What an antibody needs to hold a helical face of an Actinomycetes transposase

The binder, an antibody Fv, covers a patch where two modelled helices and nearby loops of the target meet. F20, L27 and F42 give it greasy ground, E23, D41 and E43 add negative charge, and R11 and R33 add positive charge. The target is a transposase from Actinomycetes, possibly only one domain of it. Every structure and every verdict here is computed, none measured. Prefixes H: and L: mark the binder's heavy and light chains; residues without a prefix belong to the target. Numbering runs sequentially along each chain.

Target sequence: MESMGKTKHRRPRRSFTPEFKAEIVGLCRRGDRSIGQVAKDFELTGTVVRDWVKQARVTRASATG

Starting binder: VH: QVQLQESGPGLVKPSETLSLTCTVSGGSISNNHWTWIRQPPGKGLEWIGYISSGGITRYNPSLKSRVTISVDTSKSQFSLKLSSVTAADTAVYYCATNDNDEYPYLGIADVWGHGTTVTVSS VL: DIQMTQSPSSVSASVGDRVTITCRASQGILSFLAWYQQKPGKAPKLLIYAASSLQSGVPSRFSGSGSGTDFTLTISSLQPEDFATYYCQQVFLAPFTFGQGTKVEIK

Modelled complex:
């Protein structure tokens, strides 16, 4: 199943739009689910979700600062 | 351009296992989520479940103990088995996938098979 | 599970009419909503994804709006080929449930 579930020769699951990333970050900010649970629900890694959350905080701080 | 075609028996006896196959052409089976959806006569659409990258399966809780979705990469096929069927399982069964790079949601179905009618009758 | 409730169940309208179909989620789903059109004897066809994004090849008279729990599909000027049943689907959390459908009938 590894060859069936990998995105190793295509990019769709690794090439996320800014709108999708913003939706995921917004979900994490709601606080209903942990970053780990969000990652599981959307078949992302915890690392990716944490990175997106961190980037959104940095971007928001720069824009408001 | 991914294309999907369902196949399998149109008539299944109560208590037996419904078994369907979806053949994938015009693309690779290795990078998508492979979904089954059904529609009872005169009724709405019911999401059955999918199998995805890494072999993750998710099934509708209303069916979960009776459903198995699996993949055969050598044949470019994925399949549905639904055990212990009753008349309530009579429906058109669709296979589907999401091939939309711009909005890669797990549940969206932008490519559908033609559907196959399964009747459960004694 | 997230329940999706469509209204109305059916509508009868004339060519050229503006038709509005609503879909309500039992909990917030952000913009994780899709709309489908299904003609008799055919597989559903994706119209709208991400609540408001028009799928390639879909006529511009179709539009979607909303976020959170309340969503709307609008056909700005109904055409004879728009006779069909329309379904919303939440794609926020499995099971990815559909609304019960809205049948649009052309007078």
């Amino acid at each position: 199943m590894e060859s069936m579930g990998k995105t190793k020769h295509r990019r769709p699951r690794r090439s996320f739009t800014p709108e999708f990333k913003a939706e995921i970050v917004g979900l994490c900010r709601r606080g209903d689910r942990s970053i780990g649970q969000v990652a599981k629900d959307f078949e992302l890694t915890g690392t990716v979700v944490r990175d997106w959350v961190k980037q959104a905080r940095v971007t928001r701080a720069s824009a408001t600062g | 351009q991914v294309q999907l075609q369902e196949s399998g028996p149109g008539l299944v006896k109560p208590s037996e296992t419904l078994s369907l196959t979806c053949t994938v052409s015009g693309g690779s089976i290795s990078n998508n989520h492979w979904t089954w959806i059904r529609q009872p006569p005169g009724k709405g659409l019911e999401w059955i479940g999918y199998i995805s990258s890494g072999g993750i399966t998710r099934y509708n809780p209303s069916l979960k103990s009776r459903v198995t979705i699996s993949v055969d990469t050598s044949k470019s096929q994925f399949s549905l088995k639904l055990s212990s069927v009753t008349a309530a399982d009579t429906a058109v069964y669709y296979c589907a996938t999401n091939d939309n790079d711009e909005y890669p949601y797990l549940g969206i179905a932008d490519v559908w098979g033609h559907g196959t009618t399964v009747t459960v009758s004694s | 599970d997230i329940q999706m409730t469509q209204s109305p169940s059916s509508v009868s309208a004339s060519v050229g009419d503006r038709v509005t179909i609503t879909c309500r989620a039992s909990q917030g789903i952000l913009s994780f909503l899709a709309w489908y059109q299904q003609k008799p004897g055919k597989a559903p066809k994706l119209l709208i994804y991400a609540a408001s994004s028009l799928q390639s090849g879909v006529p511009s008279r179709f539009s979607g709006s909303g976020s959170g729990t309340d969503f709307t599909l609008t056909i700005s000027s109904l055409q004879p080929e728009d006779f069909a049943t329309y379904y919303c689907q939440q794609v926020f959390l499995a099971p990815f449930t559909f609304g019960q459908g809205t049948k649009v009938e052309i007078k």

The starting design is the first reference, and each candidate is compared with the reference of its moment. The first candidate carries H:E102L, in the third heavy-chain loop, CDR-H3. The old glutamate only grazes T17. Entry for H:E102L: relative to the reference, predicted binding improves, so the swap is carried forward. The leucine itself finds no lasting contact. Instead the pose shifts: H:R58 forms a salt bridge with E43, L:F32 reaches F20 and L:F92 reaches F42, while H:S52 loses its hydrogen bond to E43. The benefit may come through that shift, since position 102 doesn't explain it.

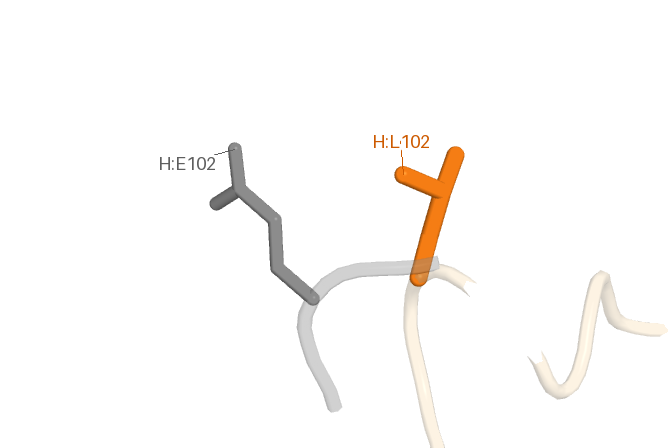
Close-up of H:E102L, old side chain gray and new one orange, with the old binder laid onto the new pose; target residues would be blue, but none is close enough to be drawn. In every panel, a dashed line is a polar contact in that particular model; the text goes by what most predictions agree on, which may be fewer bonds.

The next candidate pairs H:D101R, in CDR-H3, with L:F92P, in CDR-L3. The aspartate sits lightly against R13, R14 and S15; the phenylalanine packs on L27, R33 and F42. Together, compared with the reference, they produce looser predicted binding, and the reference stays. The model places neither new residue firmly enough to read its contacts. Arginine probably suits a neighborhood of arginines poorly, but the pair can't be separated.

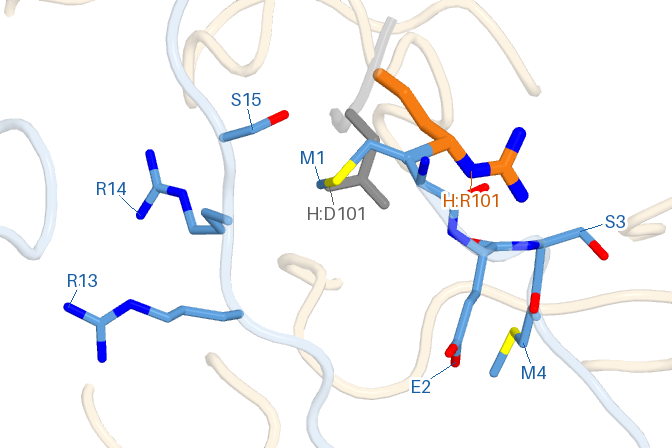
Close-up of H:D101R with target residues M1, E2, S3, M4, R13, R14 and S15.

Now three light-chain swaps arrive together: L:L30R in CDR-L1, and L:F92V and L:L93Y in CDR-L3. Before, L:L30 packs on E23 and L27, L:F92 on L27, R33 and F42, and L:L93 on R33 and D41. The triple variant is set against the reference, and its predicted binding is found to be far superior; all three swaps are kept. L:R30 now forms a salt bridge with E23 and packs on G26 and L27, despite the like charge of the target's own R30 nearby. L:V92 keeps L27 and F42, L:Y93 keeps R33 and D41, and L:F32 gains L27, though H:R58 loses its salt bridge with E43. Opposite charges meeting at E23 likely help, but no single swap can claim the gain.

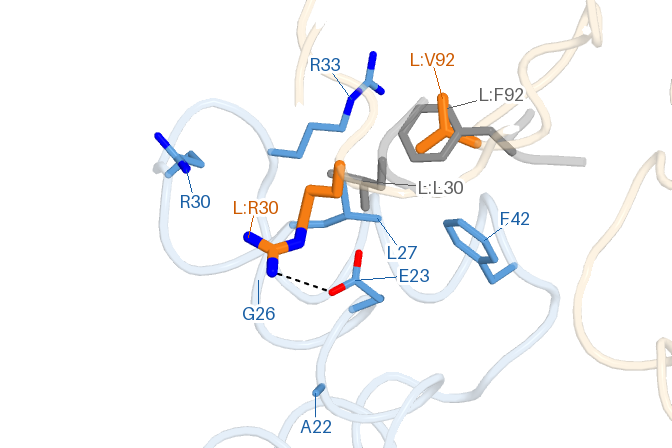
Close-up of L:L30R and L:F92V with target residues A22, E23, G26, L27, R30, R33 and F42.

The following candidate combines H:Y50W, in CDR-H2, with L:S31L, in CDR-L1. The tyrosine hydrogen-bonds to E43; the serine bonds to E23 through both its backbone and its side chain. Scoring of the pair against the target places it far below the reference in predicted binding, and the reference stands. Neither new residue has a trustworthy placement. Both are larger than what they replace, so crowding is one possible cause.

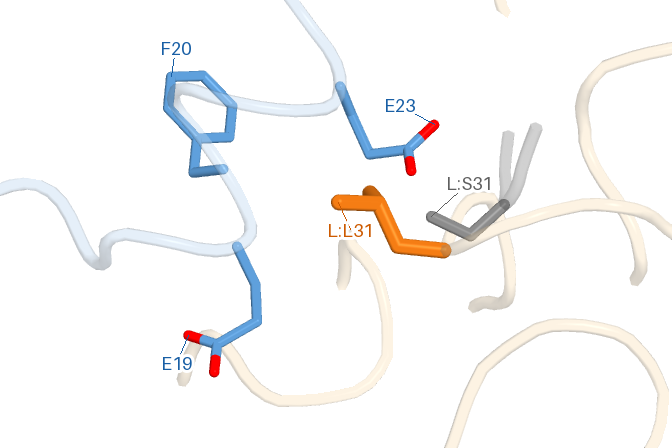
Close-up of L:S31L with target residues E19, F20 and E23.

The same two positions change again, this time to H:Y50R and L:S31N, replacing the same bonds to E43 and E23. When you put this pair into the binder, predicted affinity for the target falls steeply, and the reference remains. Again the model can't settle either residue. Arginine should be attracted to E43, so charge alone doesn't explain the result.

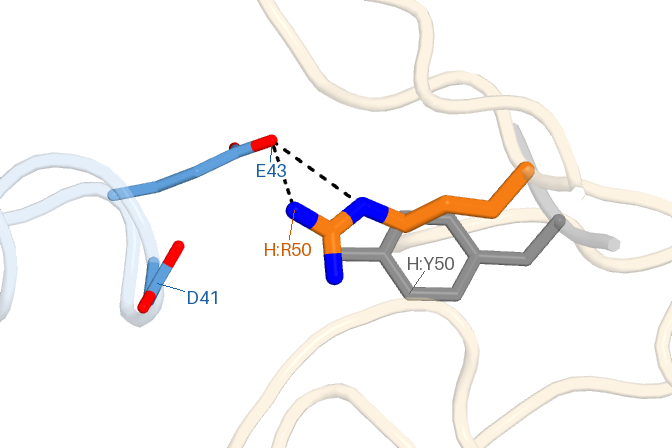
Close-up of H:Y50R with target residues D41 and E43.

H:N31G trims a side chain in CDR-H1 that only brushes R11. Entry for H:N31G: relative to the reference, predicted binding persists essentially unchanged, and the swap isn't adopted. Glycine makes no steady contact, which fits a position that had little to lose.

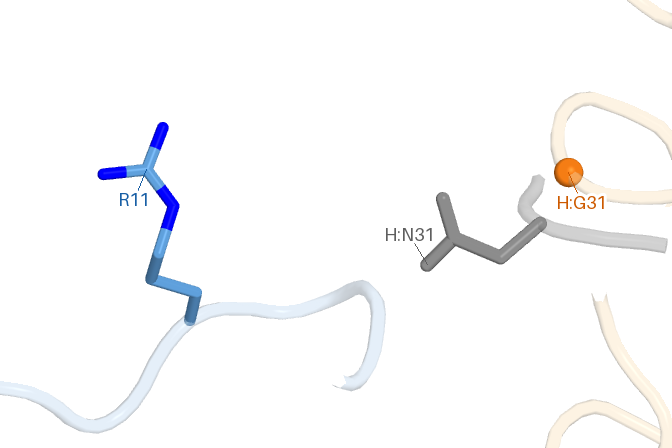
Close-up of H:N31G with target residue R11.

Another triple brings H:N100D, L:R30L and L:Y93L. H:N100 has no steady contact, L:R30 holds its salt bridge with E23, and L:Y93 packs on R33 and D41. Compared with the reference, the triple produces looser predicted binding and is set aside. H:D100 comes lightly near R14. L:L30 still packs on E23, G26 and L27, and now on the target's R30, but has no charge to offer E23. L:L93 only grazes its old partners, and L:S31 loses a hydrogen bond to E23 as the pose moves. The missing charge pair is a likely contributor.

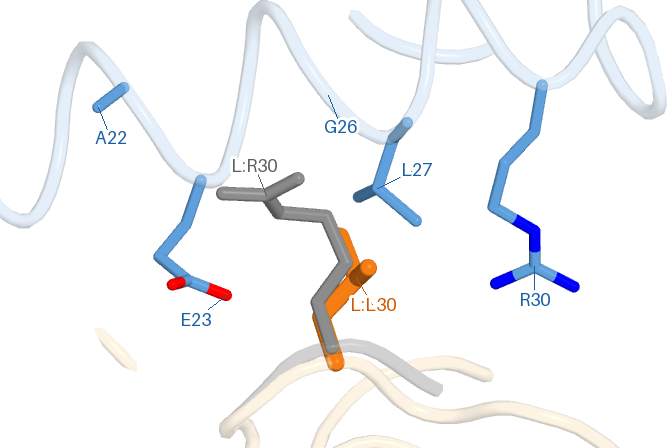
Close-up of L:R30L with target residues A22, E23, G26, L27 and R30.

Two CDR-L3 swaps come next, L:V91L and L:F96Y. The valine lightly touches F42, and the phenylalanine has no steady contact. The variant is set against the reference, and its predicted binding is found to be superior; both swaps are carried forward. L:L91 still touches F42 lightly, and L:Y96 now brushes D41. The pose shifts, and H:Y103 packs on R14. These small changes don't fully explain the gain, or say which swap matters.

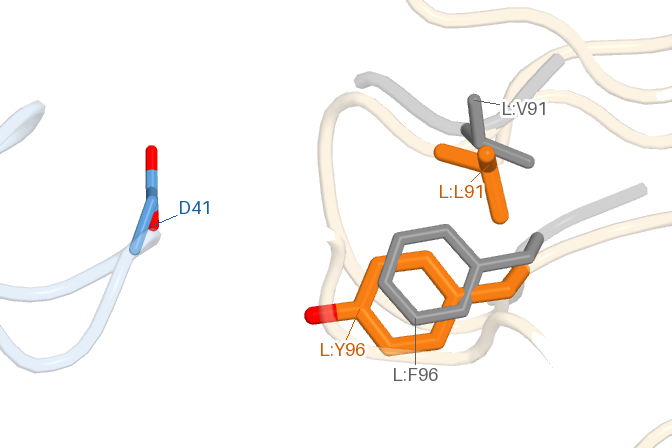
Close-up of L:V91L and L:F96Y with target residue D41.

H:N31G returns with H:D99N and H:N100D, all at positions without steady contacts. Scoring of the three places them about level with the reference in predicted binding, so it stays. H:G31 makes a backbone hydrogen bond to R14, H:D100 forms a salt bridge with R14, and H:Y103 reaches F16, while H:N99 touches nothing and L:Y93 loses its hydrogen bond to R33. Gains and losses may offset each other.

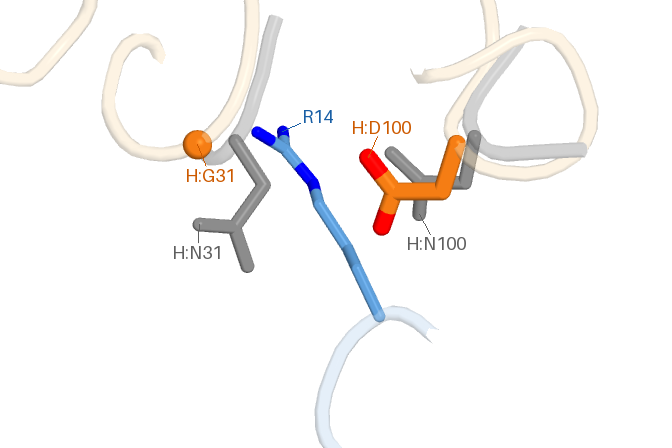
Close-up of H:N31G and H:N100D with target residue R14.

The next pair is H:Y103N and L:R30Y. H:Y103 hydrogen-bonds to R14 and packs on it; L:R30 holds E23 by charge. When you put both into the binder, predicted affinity for the target falls sharply, and neither is kept. H:N103 finds no steady contact. L:Y30 packs on G26 and L27 and hydrogen-bonds to the target's R30, but leaves E23 without its partner. H:H33 gains E43 and H:N100 gains R14, while L:Y93 loses its bond to R33. Tyrosine can't supply the positive charge E23 appears to favor.

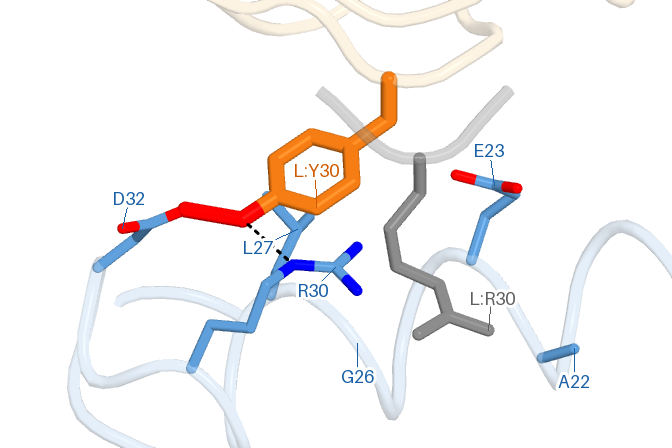
Close-up of L:R30Y with target residues A22, E23, G26, L27, R30 and D32.

Three heavy-chain swaps follow: H:R58T, H:Y103V and H:L106T. H:R58's side chain hydrogen-bonds to the backbone of K40 and D41, H:Y103 engages R14, and H:L106 packs on F42 and E43. Entry for this triple: relative to the reference, predicted binding deteriorates badly, and the reference holds. No new contacts can be read with confidence. Threonine is much shorter than arginine and may not reach that backbone, though the three effects remain tangled.

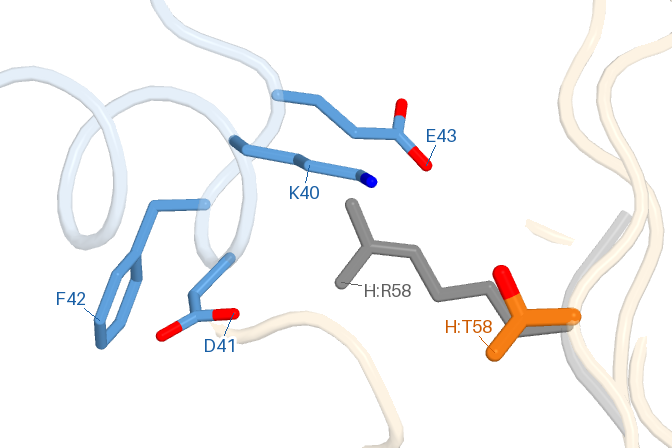
Close-up of H:R58T, laid onto the earlier design's pose, with target residues K40, D41, F42 and E43.

H:G54S, in CDR-H2, is paired with H:I108L, in CDR-H3; neither old residue has a steady contact. Compared with the reference, the pair produces roughly equivalent predicted binding and isn't adopted. Both new residues also stay clear of the target. The pose shifts a little, with H:H33 gaining E43 and H:Y103 no longer packing on R14. Mild swaps away from the target probably have little to change.

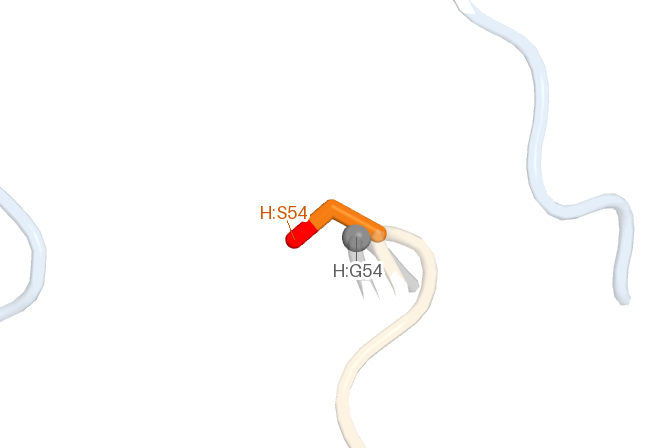
Close-up of H:G54S, with the old binder laid onto the new pose and no target residue close enough to be drawn.

The light chain changes at three places: L:R30L, L:V92F and L:Y93L. The old residues give a salt bridge with E23, packing on L27, and a hydrogen bond to R33 with packing on R33 and D41. The variant is set against the reference, and its predicted binding is found to be far inferior; the reference stays. L:L30 packs only on E23, L:F92 packs on L27 and R33, and L:L93 keeps only D41. L:F32 loses L27. New contacts from H:V24 to M1 and H:W34 to M4, and a salt bridge from H:R58 to E43, don't make up for this. Losing the charge pair at E23 is again a plausible part of the cause.

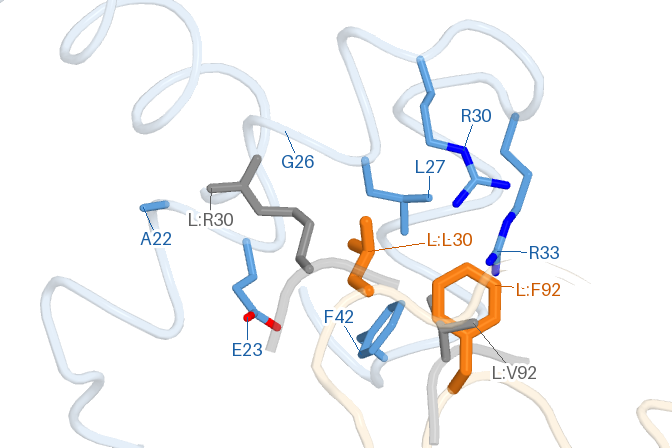
Close-up of L:R30L and L:V92F with target residues A22, E23, G26, L27, R30, R33 and F42.

Another mixed candidate has H:I56T, H:Y103G and L:V92L, where the old residues pack on E43, engage R14 and pack on L27. Scoring places it about level with the reference in predicted binding, which remains in place. H:T56 still packs on E43, H:G103 barely meets R14, and L:L92 covers both L27 and F42. H:S52 gains a hydrogen bond to E43. The added greasy contact may offset what is lost at R14.

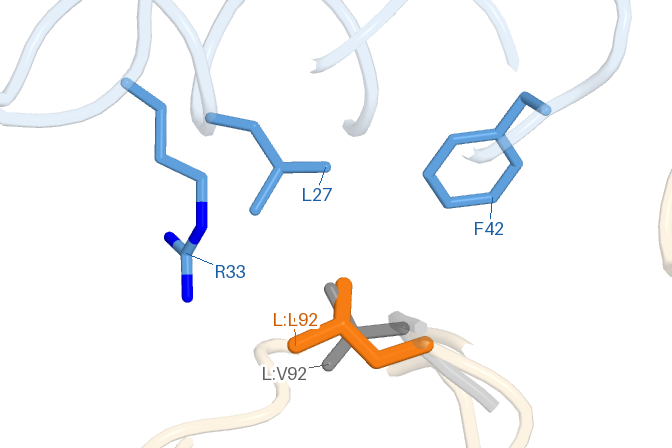
Close-up of L:V92L with target residues L27, R33 and F42.

H:Y103Q tests that tyrosine's contact with R14 alone. When you put it into the binder, predicted affinity for the target roughly holds, and the swap isn't adopted. Glutamine makes no steady contact, H:H33 gains E43 and L:Y93 loses its bond to R33. The tyrosine's contact with R14 therefore seems to contribute little.

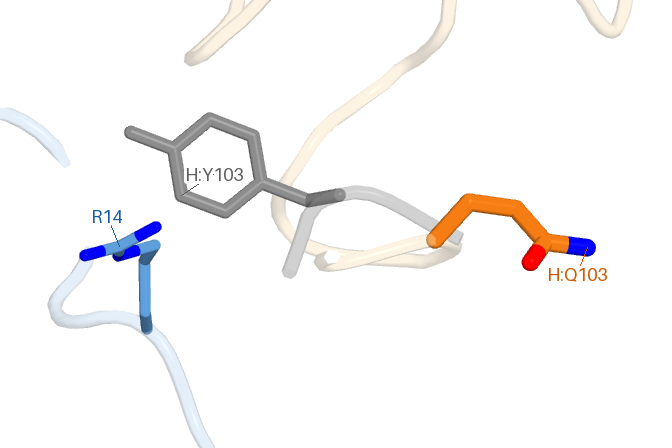
Close-up of H:Y103Q with target residue R14.

H:G54S reappears beside H:N98T, again from positions without steady contacts. Entry for the pair: relative to the reference, predicted binding persists much as before, and neither swap is kept. H:S54 lightly touches E43, H:T98 touches nothing, and the pose shifts. So slight a contact would be expected to add little.

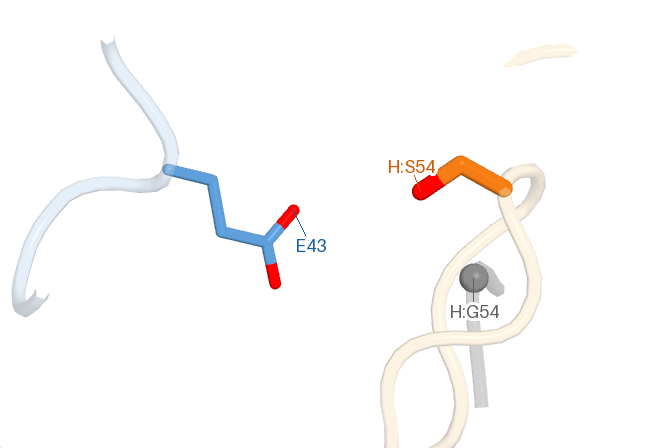
Close-up of H:G54S with target residue E43.

The next candidate joins H:Y50R to H:L106F. The tyrosine hydrogen-bonds to E43 and packs on it; the leucine packs on F42 and E43. Compared with the reference, the pair produces far looser predicted binding, and the reference stands. H:R50 does form a salt bridge with E43, H:F106 adds R14 to its contacts, and H:S52 bonds to E43. But H:R58 loses its hold on D41, and L:Y93 its bond to R33. The new charge pair probably doesn't repay those losses.

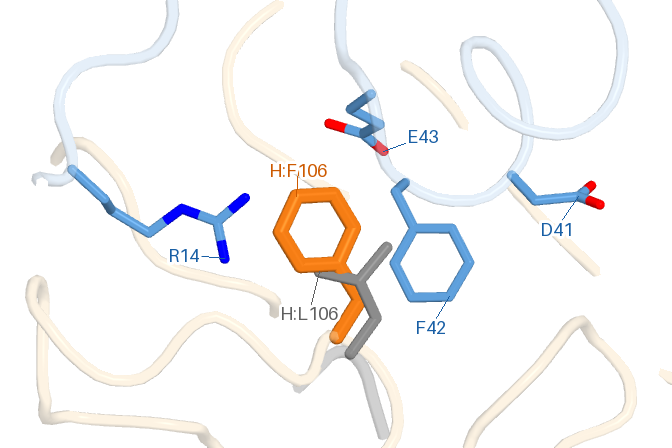
Close-up of H:L106F with target residues R14, D41, F42 and E43.

The best design overall is therefore the reference set by the L:V91L and L:F96Y candidate. It carries H:E102L, L:L30R, L:V91L, L:F92V, L:L93Y and L:F96Y, and is predicted to bind far better than the start, with moderate confidence in its interface.

Final binder: VH: QVQLQESGPGLVKPSETLSLTCTVSGGSISNNHWTWIRQPPGKGLEWIGYISSGGITRYNPSLKSRVTISVDTSKSQFSLKLSSVTAADTAVYYCATNDNDLYPYLGIADVWGHGTTVTVSS VL: DIQMTQSPSSVSASVGDRVTITCRASQGIRSFLAWYQQKPGKAPKLLIYAASSLQSGVPSRFSGSGSGTDFTLTISSLQPEDFATYYCQQLVYAPYTFGQGTKVEIK

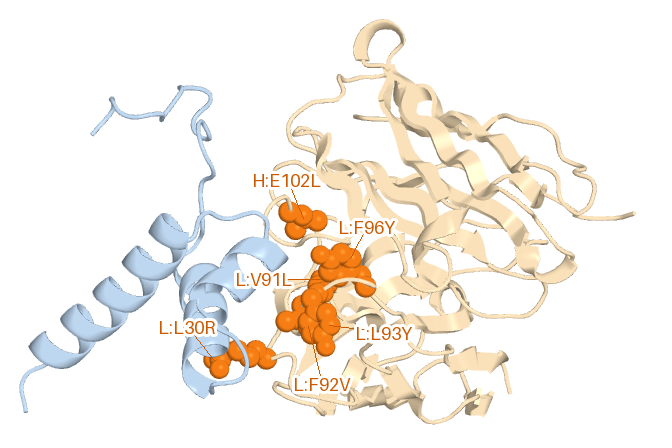
The whole final complex, target pale blue and binder pale orange, with the side chains that differ from the start as orange spheres.

What does this target want from a binder? The predictions favor a positive side chain at L:30 to meet E23: arginine arrived in a much better candidate, and every candidate replacing it with leucine or tyrosine fell, though always with other swaps. Beside it, they favor keeping the small, polar L:S31. At H:50 they favor tyrosine facing E43; tryptophan and arginine both came with large losses, again in company. H:R58, gripping the backbone of K40 and D41, and H:L106, on F42 and E43, look worth keeping, on similarly tangled evidence. At L:92 a modest greasy residue, valine or leucine, suits L27, and L:Y93 serves R33 and D41. L:F32, H:P104 and H:Y105 cover the greasy patch around F20, but were never varied.

Elsewhere there is room. H:103 tolerates glutamine on its own, and H:31 tolerates glycine. H:E102L helped alone, for reasons its contacts don't show. What the predictions advise against is giving up the charge pair at E23, or trading H:Y50 for arginine just to gain a salt bridge. Adding positive charge at H:101, near the target's arginines, also looks unwise, though that swap was never tried alone.